# Exploring a nanobody interface with FlgN

The target is the flagellar protein FlgN from an unclassified Helicobacter.

Target sequence: MLIKFLSDAISNLEELIKISNLDMQDIKEANHDAIFQRLESKNNAILMFDRNKDLARDAMLKLSKENPNKSIEEILNPEALMLIDKMRDGLKTLREINKNYAKSVVAVYEFYNSLLENIIPSQRDGYSNKLYSKVDLLRIEA

Starting nanobody, numbered sequentially like the target: QVQLQESGGGLVQPGGSLRLSCAASGTTVSTSLLGWYRQAPGKERELVASISSSGSTTYAESVEGRFTISRDNVKNTLYLQMNSLKPEDTAMYYCRDFWGDSWGQGTQVTVSS

Modelled complex:
Amino acid sequence: MLIKFLSDAISNLEELIKISNLDMQDIKEANHDAIFQRLESKNNAILMFDRNKDLARDAMLKLSKENPNKSIEEILNPEALMLIDKMRDGLKTLREINKNYAKSVVAVYEFYNSLLENIIPSQRDGYSNKLYSKVDLLRIEA
Amino acid sequence: QVQLQESGGGLVQPGGSLRLSCAASGTTVSTSLLGWYRQAPGKERELVASISSSGSTTYAESVEGRFTISRDNVKNTLYLQMNSLKPEDTAMYYCRDFWGDSWGQGTQVTVSS
């Protein structure tokens, strides 16, 4: 039960890392259509990852309640501890990718903002709201 | 590198209230499994409250109805509101990021007449 939830969460996380690396490459190359094409798959992987993390959390809390004088690390078998470490490593990787991606998106936003200031400043508000919303949608597990 | 800094502890009379804060950096409070733990003298650390990425909360039976865990995603800060404090709540309180594998240094809460 816990092992399954952790394994499934790691699978979702590996897919998120894969997608996030592709998005990072494509934002640098201004290949925005590819990023948008992956958006639905990315959002689904986020949802499944969060779901499996919550199921793993609930399983660990149940074990802690059944063993009130022990830490969760003392309760879990070595396989579960290995999967937790693998999850921690993957989250660290994803956080770094997302941090770098967010920097690239901000740079693109500031470029368009500077360009719009020179051409049509009054229309920028609608455009900047759309860009800002997409930054929020593309951010994950940072 | 995940860093957690607790504040808000202190000395309070029974029945009083305190609000603990945990400022986080190197992690995001909205996407991790965060919790408050406490360690009374001569006892093991125990989970007091946790909050998941979806906002689902869990409390130790000894504090349920009296303590409330929450987070502020903008300030990247975790909170523990402690009401109706009892001498048995006296402990060092720690913030933990389970997925970041990090503990704060702790803040002392002392409930005494």
């Amino acid at each position: 039960m816990l092992i399954k939830f952790l394994s499934d969460a790691i699978s979702n996380l590996e897919e998120l890392i894969k997608i996030s690396n592709l998005d990072m490459q494509d934002i640098k190359e201004a290949n925005h259509d590819a990023i948008f094409q992956r958006l639905e798959s990315k959002n689904n992987a986020i949802l499944m990852f969060d779901r499996n993390k919550d199921l793993a959390r609930d399983a660990m809390l149940k074990l802690s309640k059944e063993n009130p004088n022990k830490s969760i690390e003392e309760i879990l078998n070595p396989e579960a501890l290995m999967l937790i470490d693998k999850m921690r490593d993957g989250l660290k990787t994803l956080r770094e990718i997302n941090k770098n991606y967010a920097k690239s998106v901000v740079a693109v936003y500031e470029f368009y903002n500077s360009l719009l200031e020179n051409i049509i400043p009054s229309q920028r508000d609608g455009y900047s709201n759309k860009l800002y919303s997409k930054v929020d949608l593309l951010r994950i597990e940072a | 590198q995940v860093q957690l800094q607790e504040s808000g502890g202190g000395l309070v009379q029974p029945g009083g209230s305190l609000r603990l804060s945990c400022a986080a950096s190197g992690t995001t409070v909205s996407t991790s499994l965060l919790g408050w733990y406490r360690q009374a003298p001569g006892k093991e650390r125990e989970l007091v409250a946790s909050i998941s990425s979806s906002g689902s909360t869990t409390y130790a039976e000894s504090v349920e109805g009296r303590f409330t865990i929450s987070r502020d995603n903008v300030k990247n800060t975790l909170y523990l509101q402690m009401n109706s404090l009892k001498p048995e709540d006296t402990a060092m309180y720690y913030c933990r990021d389970f997925w970041g594998d990090s503990w704060g240094q702790g803040t002392q809460v002392t409930v005494s007449s």

Every structure and every effect on binding described here comes from computation, not from experiment.

## Serine 54 to aspartate, arginine 96 to glutamate

The binder's Ser54 grazes the target's Asp54, while its Arg96 forms a salt bridge with the target's Glu73 but lies near the target's Arg88. What does making both positions acidic do?

The modelled interaction gets weaker, and the starting design remains the incumbent. The new aspartate only brushes the target's Arg57, and Glu96 faces Glu73, so trading attraction for repulsion may be responsible.

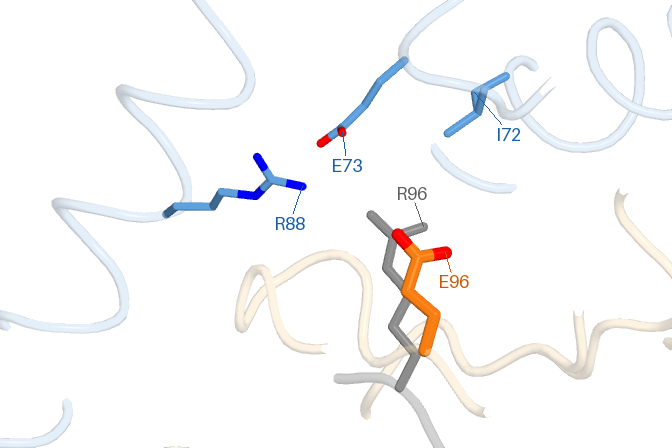
Arginine 96 to glutamate near the target's Ile72, Glu73 and Arg88, with the old side chain gray, the new one orange and target residues blue. These views use one predicted model apiece and draw its polar contacts as dashes; some don't hold up in repeat predictions, and the text doesn't count them.

## Threonine 31 to valine, serine 50 to isoleucine, serine 56 to asparagine

Thr31 hydrogen-bonds with the target's Lys53 and Ala142, and both serines with its Arg57. Can these hydroxyl-bearing residues be replaced?

The mutant is far less likely to bind, by the model, and has no reliable pose. Lost hydrogen bonds or crowding around Arg57 could explain this.

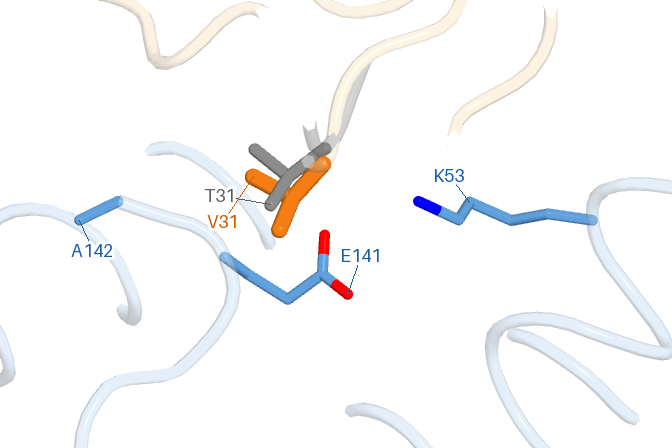
Threonine 31 to valine, overlaid on the earlier pose, with the target's Lys53, Glu141 and Ala142.

## Leucine 33 to tyrosine, aspartate 101 to asparagine

Leu33 rests against the target's Arg57, and Asp101 forms a salt bridge with its Arg88. How do a ring and a neutral amide compare?

The pair is predicted to destabilize the complex greatly, leaving its geometry uncertain. Asparagine cannot form the salt bridge, and tyrosine's hydroxyl may fit poorly, but either change could be responsible.

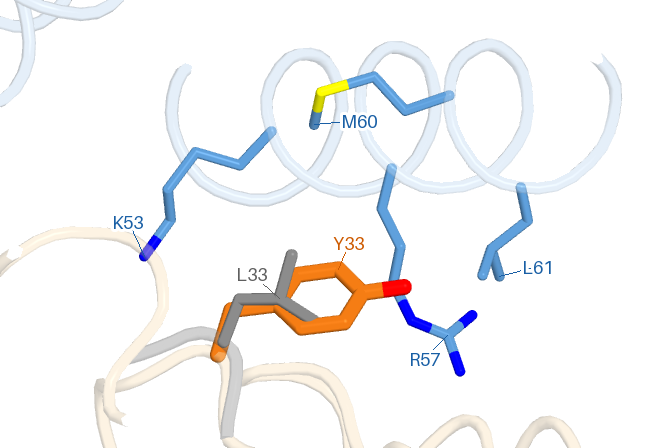
Leucine 33 to tyrosine, overlaid on the earlier pose, with the target's Lys53, Arg57, Met60 and Leu61.

## Isoleucine 51 to tyrosine, serine 53 to arginine, serine 56 to leucine

In CDR2, Ile51 and Ser53 skim the target's Arg57 and Asp54 respectively, and Ser56 has a backbone hydrogen bond with Arg57. What comes of enlarging all three?

This is expected to hurt badly. No dependable pose emerges, perhaps because the loop cannot hold so much bulk beside Arg57.

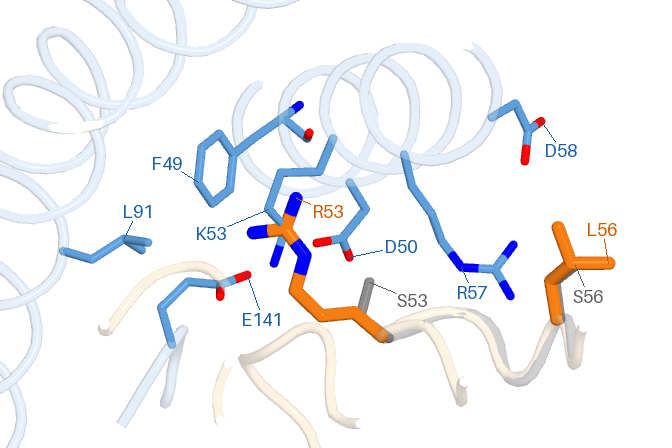
Serine 53 to arginine and serine 56 to leucine, overlaid on the earlier pose, with target residues including Asp50, Lys53 and Arg57.

## Leucine 33 to phenylalanine, threonine 58 to glutamine

Leu33 contacts the target's Arg57, and Thr58 its Leu61. How do larger side chains fare here?

The modelled interaction gets stronger, and this mutant becomes the incumbent. Phe33 spreads across the target's Arg57, Met60 and Leu61, while Gln58 keeps Leu61 and adds a hydrogen bond to the target's Asp58. The broader nonpolar contact and the new bond may both contribute.

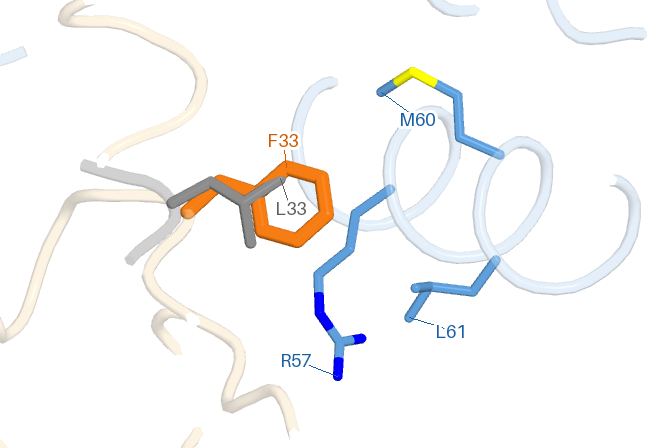
Leucine 33 to phenylalanine, with the target's Arg57, Met60 and Leu61.

## Glutamine 58 to tyrosine, aspartate 101 to glycine

Gln58 engages the target's Asp58 and Leu61, and Asp101 pairs with its Arg88. What follows from adding a ring and removing an acid?

The changes are expected to reduce affinity sharply, and the mutant cannot be placed with confidence. This design may be unable to spare two polar links at once.

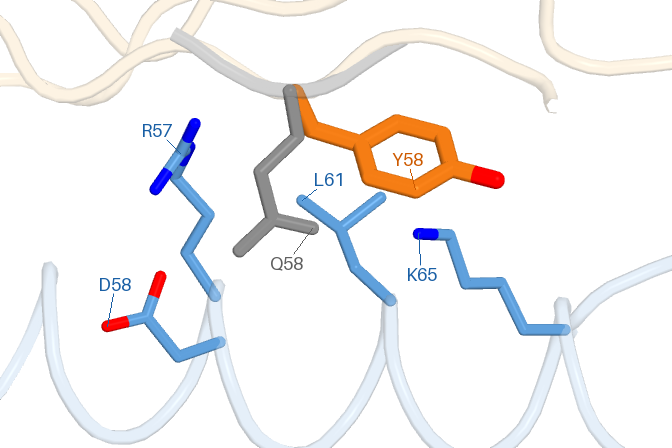
Glutamine 58 to tyrosine, overlaid on the earlier pose, with the target's Arg57, Asp58, Leu61 and Lys65.

## Glycine 100 to glutamate, aspartate 101 to glycine

Gly100 has no lasting target contact, whereas Asp101 holds the target's Arg88. Can the negative charge move one position along CDR3?

Binding becomes much less likely, by the model, with no trustworthy pose. The glutamate apparently cannot stand in for the aspartate in this setting.

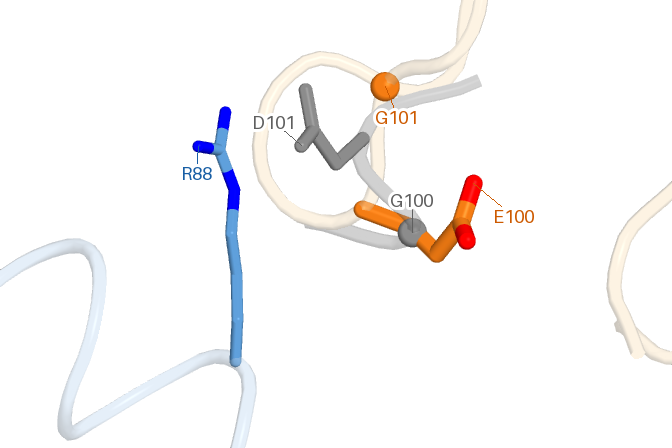
Glycine 100 to glutamate and aspartate 101 to glycine, overlaid on the earlier pose, with the target's Arg88.

## Serine 32 to asparagine, aspartate 101 to glycine

Ser32 makes no consistent contact, and Asp101 still pairs with the target's Arg88. What happens when CDR1 gains an amide as CDR3 loses its acid?

The mutant is predicted to destabilize the complex severely, and its placement is unresolved. Removing Asp101 is the common thread among the glycine 101 mutants so far, suggesting that this incumbent depends on it.

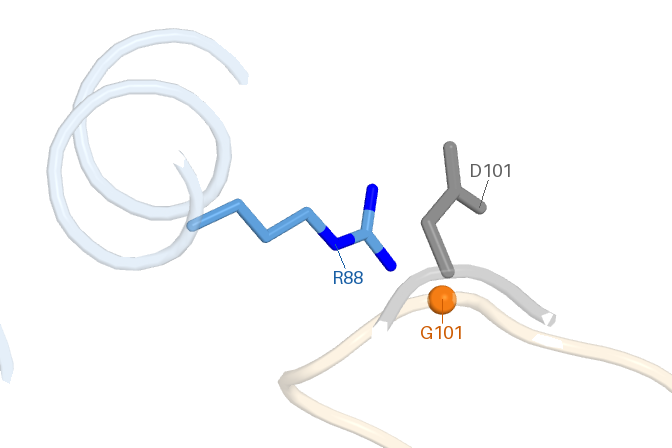
Aspartate 101 to glycine, overlaid on the earlier pose, with the target's Arg88.

## Serine 54 to glycine, arginine 96 to lysine

Ser54 lightly touches the target's Asp54, and Arg96 pairs with its Glu73. What is the effect of these charge-preserving changes?

The modelled interaction gets far weaker, and no clear pose remains. Lysine's different geometry or a floppier CDR2 might matter, but there are no contacts to settle it.

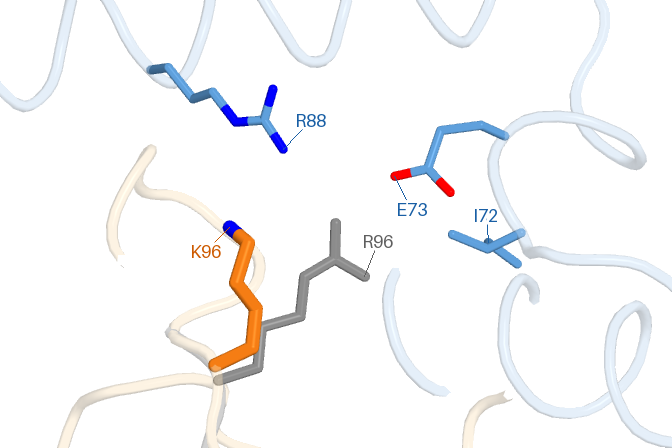
Arginine 96 to lysine, with the target's Ile72, Glu73 and Arg88.

## Serine 32 to asparagine, arginine 96 to threonine, glycine 100 to glutamate

Ser32 and Gly100 make no stable contacts, while Arg96 sits between the target's Glu73 and Arg88. How does this combination fare?

It is expected to enhance affinity, and all three changes carry forward. The pose shifts. Asn32 hydrogen-bonds with the target's Lys53, Asp54 and Arg57, and Glu100 forms a salt bridge with its Arg95. The binder's Thr27 and Val29 also reach Arg95, with Val29 lying against the target's Leu91.

Thr96 has no steady partner, so both the attraction to Glu73 and the repulsion from Arg88 disappear. The new contacts plausibly outweigh the losses, which include Thr31's hydrogen bonds, though no single change can take the credit.

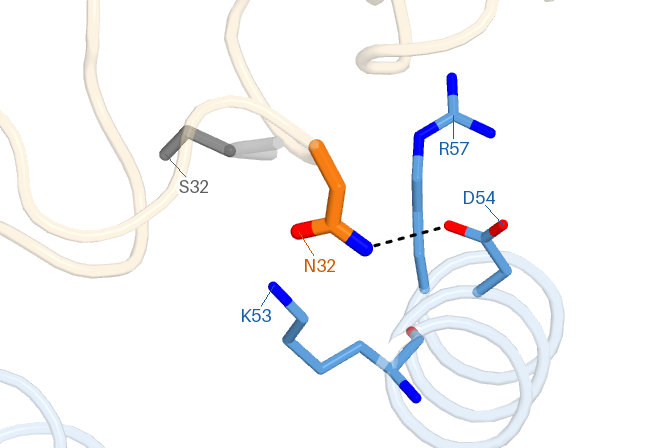
Serine 32 to asparagine, with the target's Lys53, Asp54 and Arg57.

## Asparagine 32 to tryptophan, aspartate 101 to tyrosine

Asn32 bonds with the target's Lys53, Asp54 and Arg57. Asp101 pairs with the target's Arg88 but now lies near its like-charged Glu73. Do aromatics suit these sites?

They are expected to hurt greatly, and no credible pose survives. Tryptophan probably cannot reproduce the compact amide's bonding, and tyrosine may add crowding.

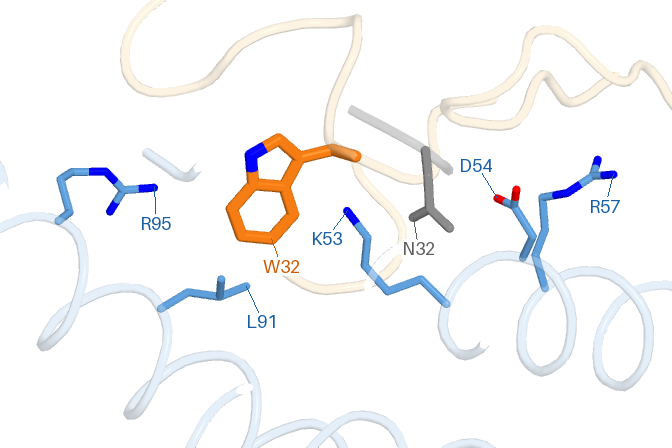
Asparagine 32 to tryptophan, with the target's Lys53, Asp54, Arg57, Leu91 and Arg95.

## Isoleucine 51 to leucine, serine 52 to glycine, tyrosine 59 to serine

Ser52 leans on the target's Arg57, Tyr59 grazes its Lys65, and Ile51 has no regular partner. What does reshaping CDR2 do?

The modelled interaction gets much weaker. Leu51 and Gly52 only brush the target, and Ser59 makes no steady contact. The pose moves, and the binder's Thr27 and Val29 lose their hold around Arg95, perhaps because CDR2 no longer braces the nanobody.

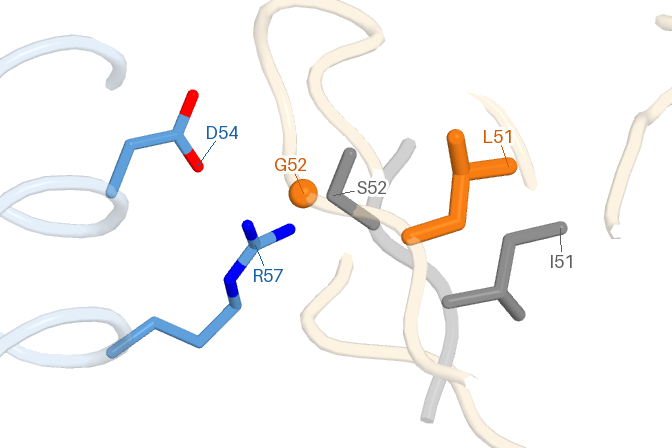
Isoleucine 51 to leucine and serine 52 to glycine, with the target's Asp54 and Arg57.

## Serine 50 to tyrosine, tryptophan 99 to asparagine

Ser50 skims the target's Arg57 and Leu61, while Trp99 covers its Ile84, Met87 and Leu91. Can one site gain a ring as the other loses one?

This mutant is far less likely to bind, by the model, and lacks a convincing pose. A small amide is probably a poor match for that hydrophobic patch, and Tyr50 may be too large.

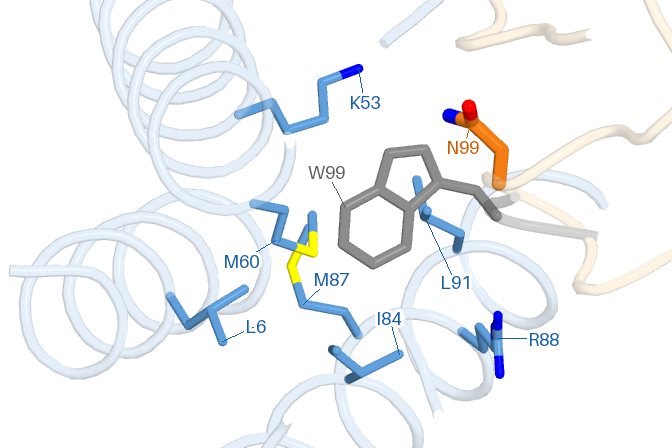
Tryptophan 99 to asparagine, overlaid on the earlier pose, with target residues including Met60, Ile84, Met87 and Leu91.

## Valine 29 to isoleucine, aspartate 101 to glycine

Val29 nestles against the target's Leu91 and Arg95, and Asp101 pairs with its Arg88. What results from lengthening one and trimming the other?

The pair is expected to reduce affinity considerably. Ile29 loses steady contact, Gly101 hardly reaches Arg88, and the binder's Thr27, Ser30 and Asn32 each lose a hydrogen bond. Trp99 gains packing, but apparently too little to offset a dislodged CDR1.

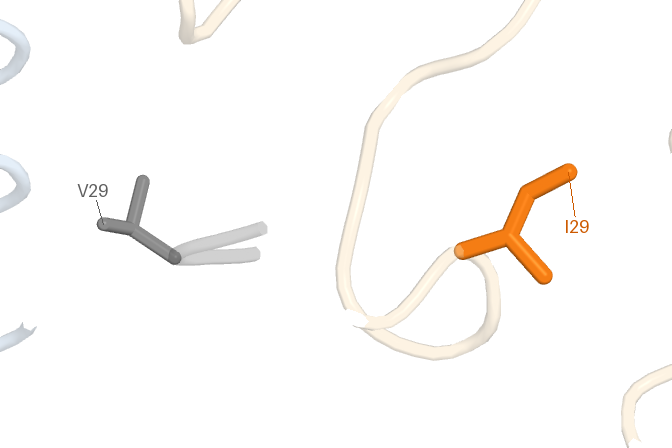
Valine 29 to isoleucine, with the old binder overlaid on the new pose and no target residue near enough to draw.

## Serine 50 to arginine, phenylalanine 98 to tyrosine

Ser50 lies at the edge of the target's Arg57 and Leu61. Phe98 sits against the target's Met60 and Ile84 and has a backbone hydrogen bond with its Arg88. What do an added charge and hydroxyl bring?

They are predicted to destabilize the complex substantially. Both new residues bond with the target's Glu73, but Arg50 also approaches the positive Arg88. The pose shifts and Thr27 and Val29 let go, so the new bonds seem to come at the expense of more useful contacts.

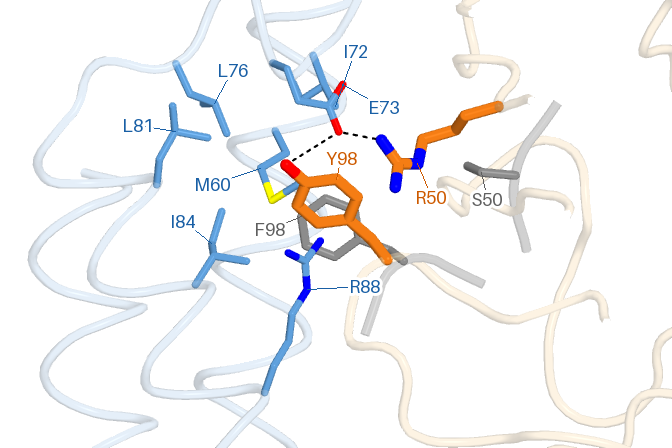
Serine 50 to arginine and phenylalanine 98 to tyrosine, with target residues including Met60, Glu73, Ile84 and Arg88.

## Serine 30 to asparagine, serine 50 to threonine

Ser30 hydrogen-bonds to the target's Lys53, and Ser50 brushes its Arg57 and Leu61. How much do two conservative changes matter?

The modelled interaction gets far weaker. Asn30 loses the bond, Thr50 only grazes Leu61, and Thr27 and Val29 detach again. CDR1 appears sensitive to small differences in fit, although either change could be the cause.

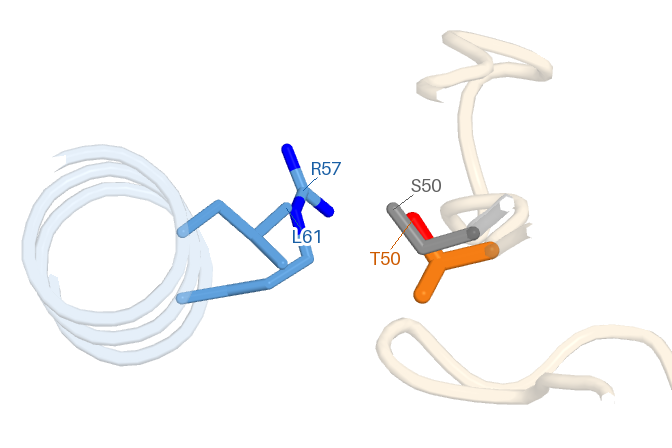
Serine 50 to threonine, with the target's Arg57 and Leu61.

## Glutamine 58 to tyrosine, aspartate 101 to glycine

Gln58 now just packs against the target's Leu61, while Asp101 lies between its Arg88 and Glu73. How does this pair behave in an incumbent carrying Asn32, Thr96 and Glu100?

This time it is expected to help, and both changes are kept. Tyr58 retains Leu61, Gly101 barely meets Arg88, and Trp99 loses the target's Ile84, so the contacts do not fully explain the gain. Glutamine may have had less to lose without its hydrogen bond. Removing Asp101 may also relieve repulsion from Glu73, while Glu100 supplies a salt bridge elsewhere.

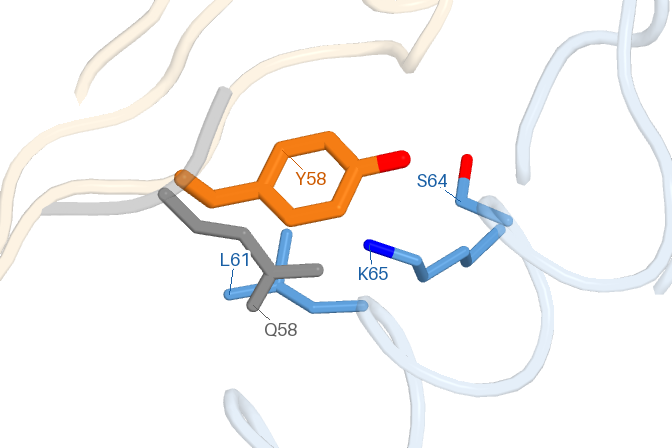
Glutamine 58 to tyrosine, with the target's Leu61, Ser64 and Lys65.

## What FlgN wants from a binder

This last mutant is the best overall and is far more likely to bind than the starting design, by the model. It carries Asn32, Phe33, Tyr58, Thr96, Glu100 and Gly101, and its interface is predicted with confidence.

Final sequence: QVQLQESGGGLVQPGGSLRLSCAASGTTVSTNFLGWYRQAPGKERELVASISSSGSTYYAESVEGRFTISRDNVKNTLYLQMNSLKPEDTAMYYCTDFWEGSWGQGTQVTVSS

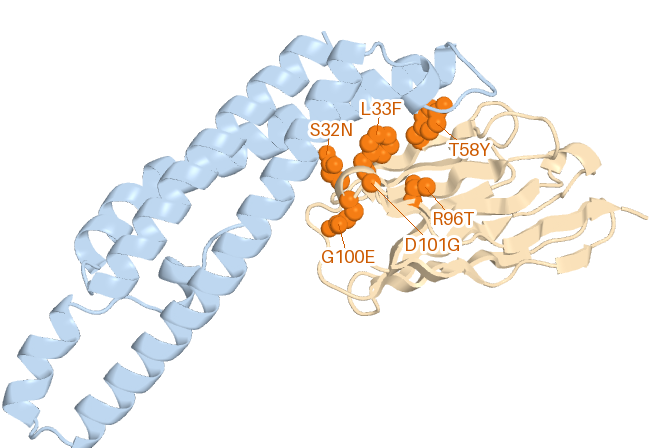
The final complex, with the target pale blue, the binder pale orange and side chains that differ from the start as orange spheres.

The predictions favor aromatics on the target's hydrophobic helix faces: Phe33 against Met60, Leu61 and Ile72, Tyr58 against Leu61, Phe98 against Met60 and Ile84, and Trp99 against Met60, Met87 and Leu91. Around the target's Lys53, Asp54 and Arg57, they favor compact polar residues, namely Asn32 and serines 30, 50, 52 and 56. The target's Arg95 suits an acid at binder position 100, supported by Thr27 and Val29. Framework residues add contacts with the target's loop at Asn69 and Ser71.

The predictions discourage enlarging Ser50, shrinking Trp99 or disturbing CDR1's hold near Arg95, though all this evidence comes from combined changes. Charges between the target's Glu73 and Arg88 call for care, since either sign can meet a repelling neighbor. The best design leaves positions 96 and 101 neutral, but losing Asp101 is favored only alongside Tyr58, with Asn32, Thr96 and Glu100 already in place.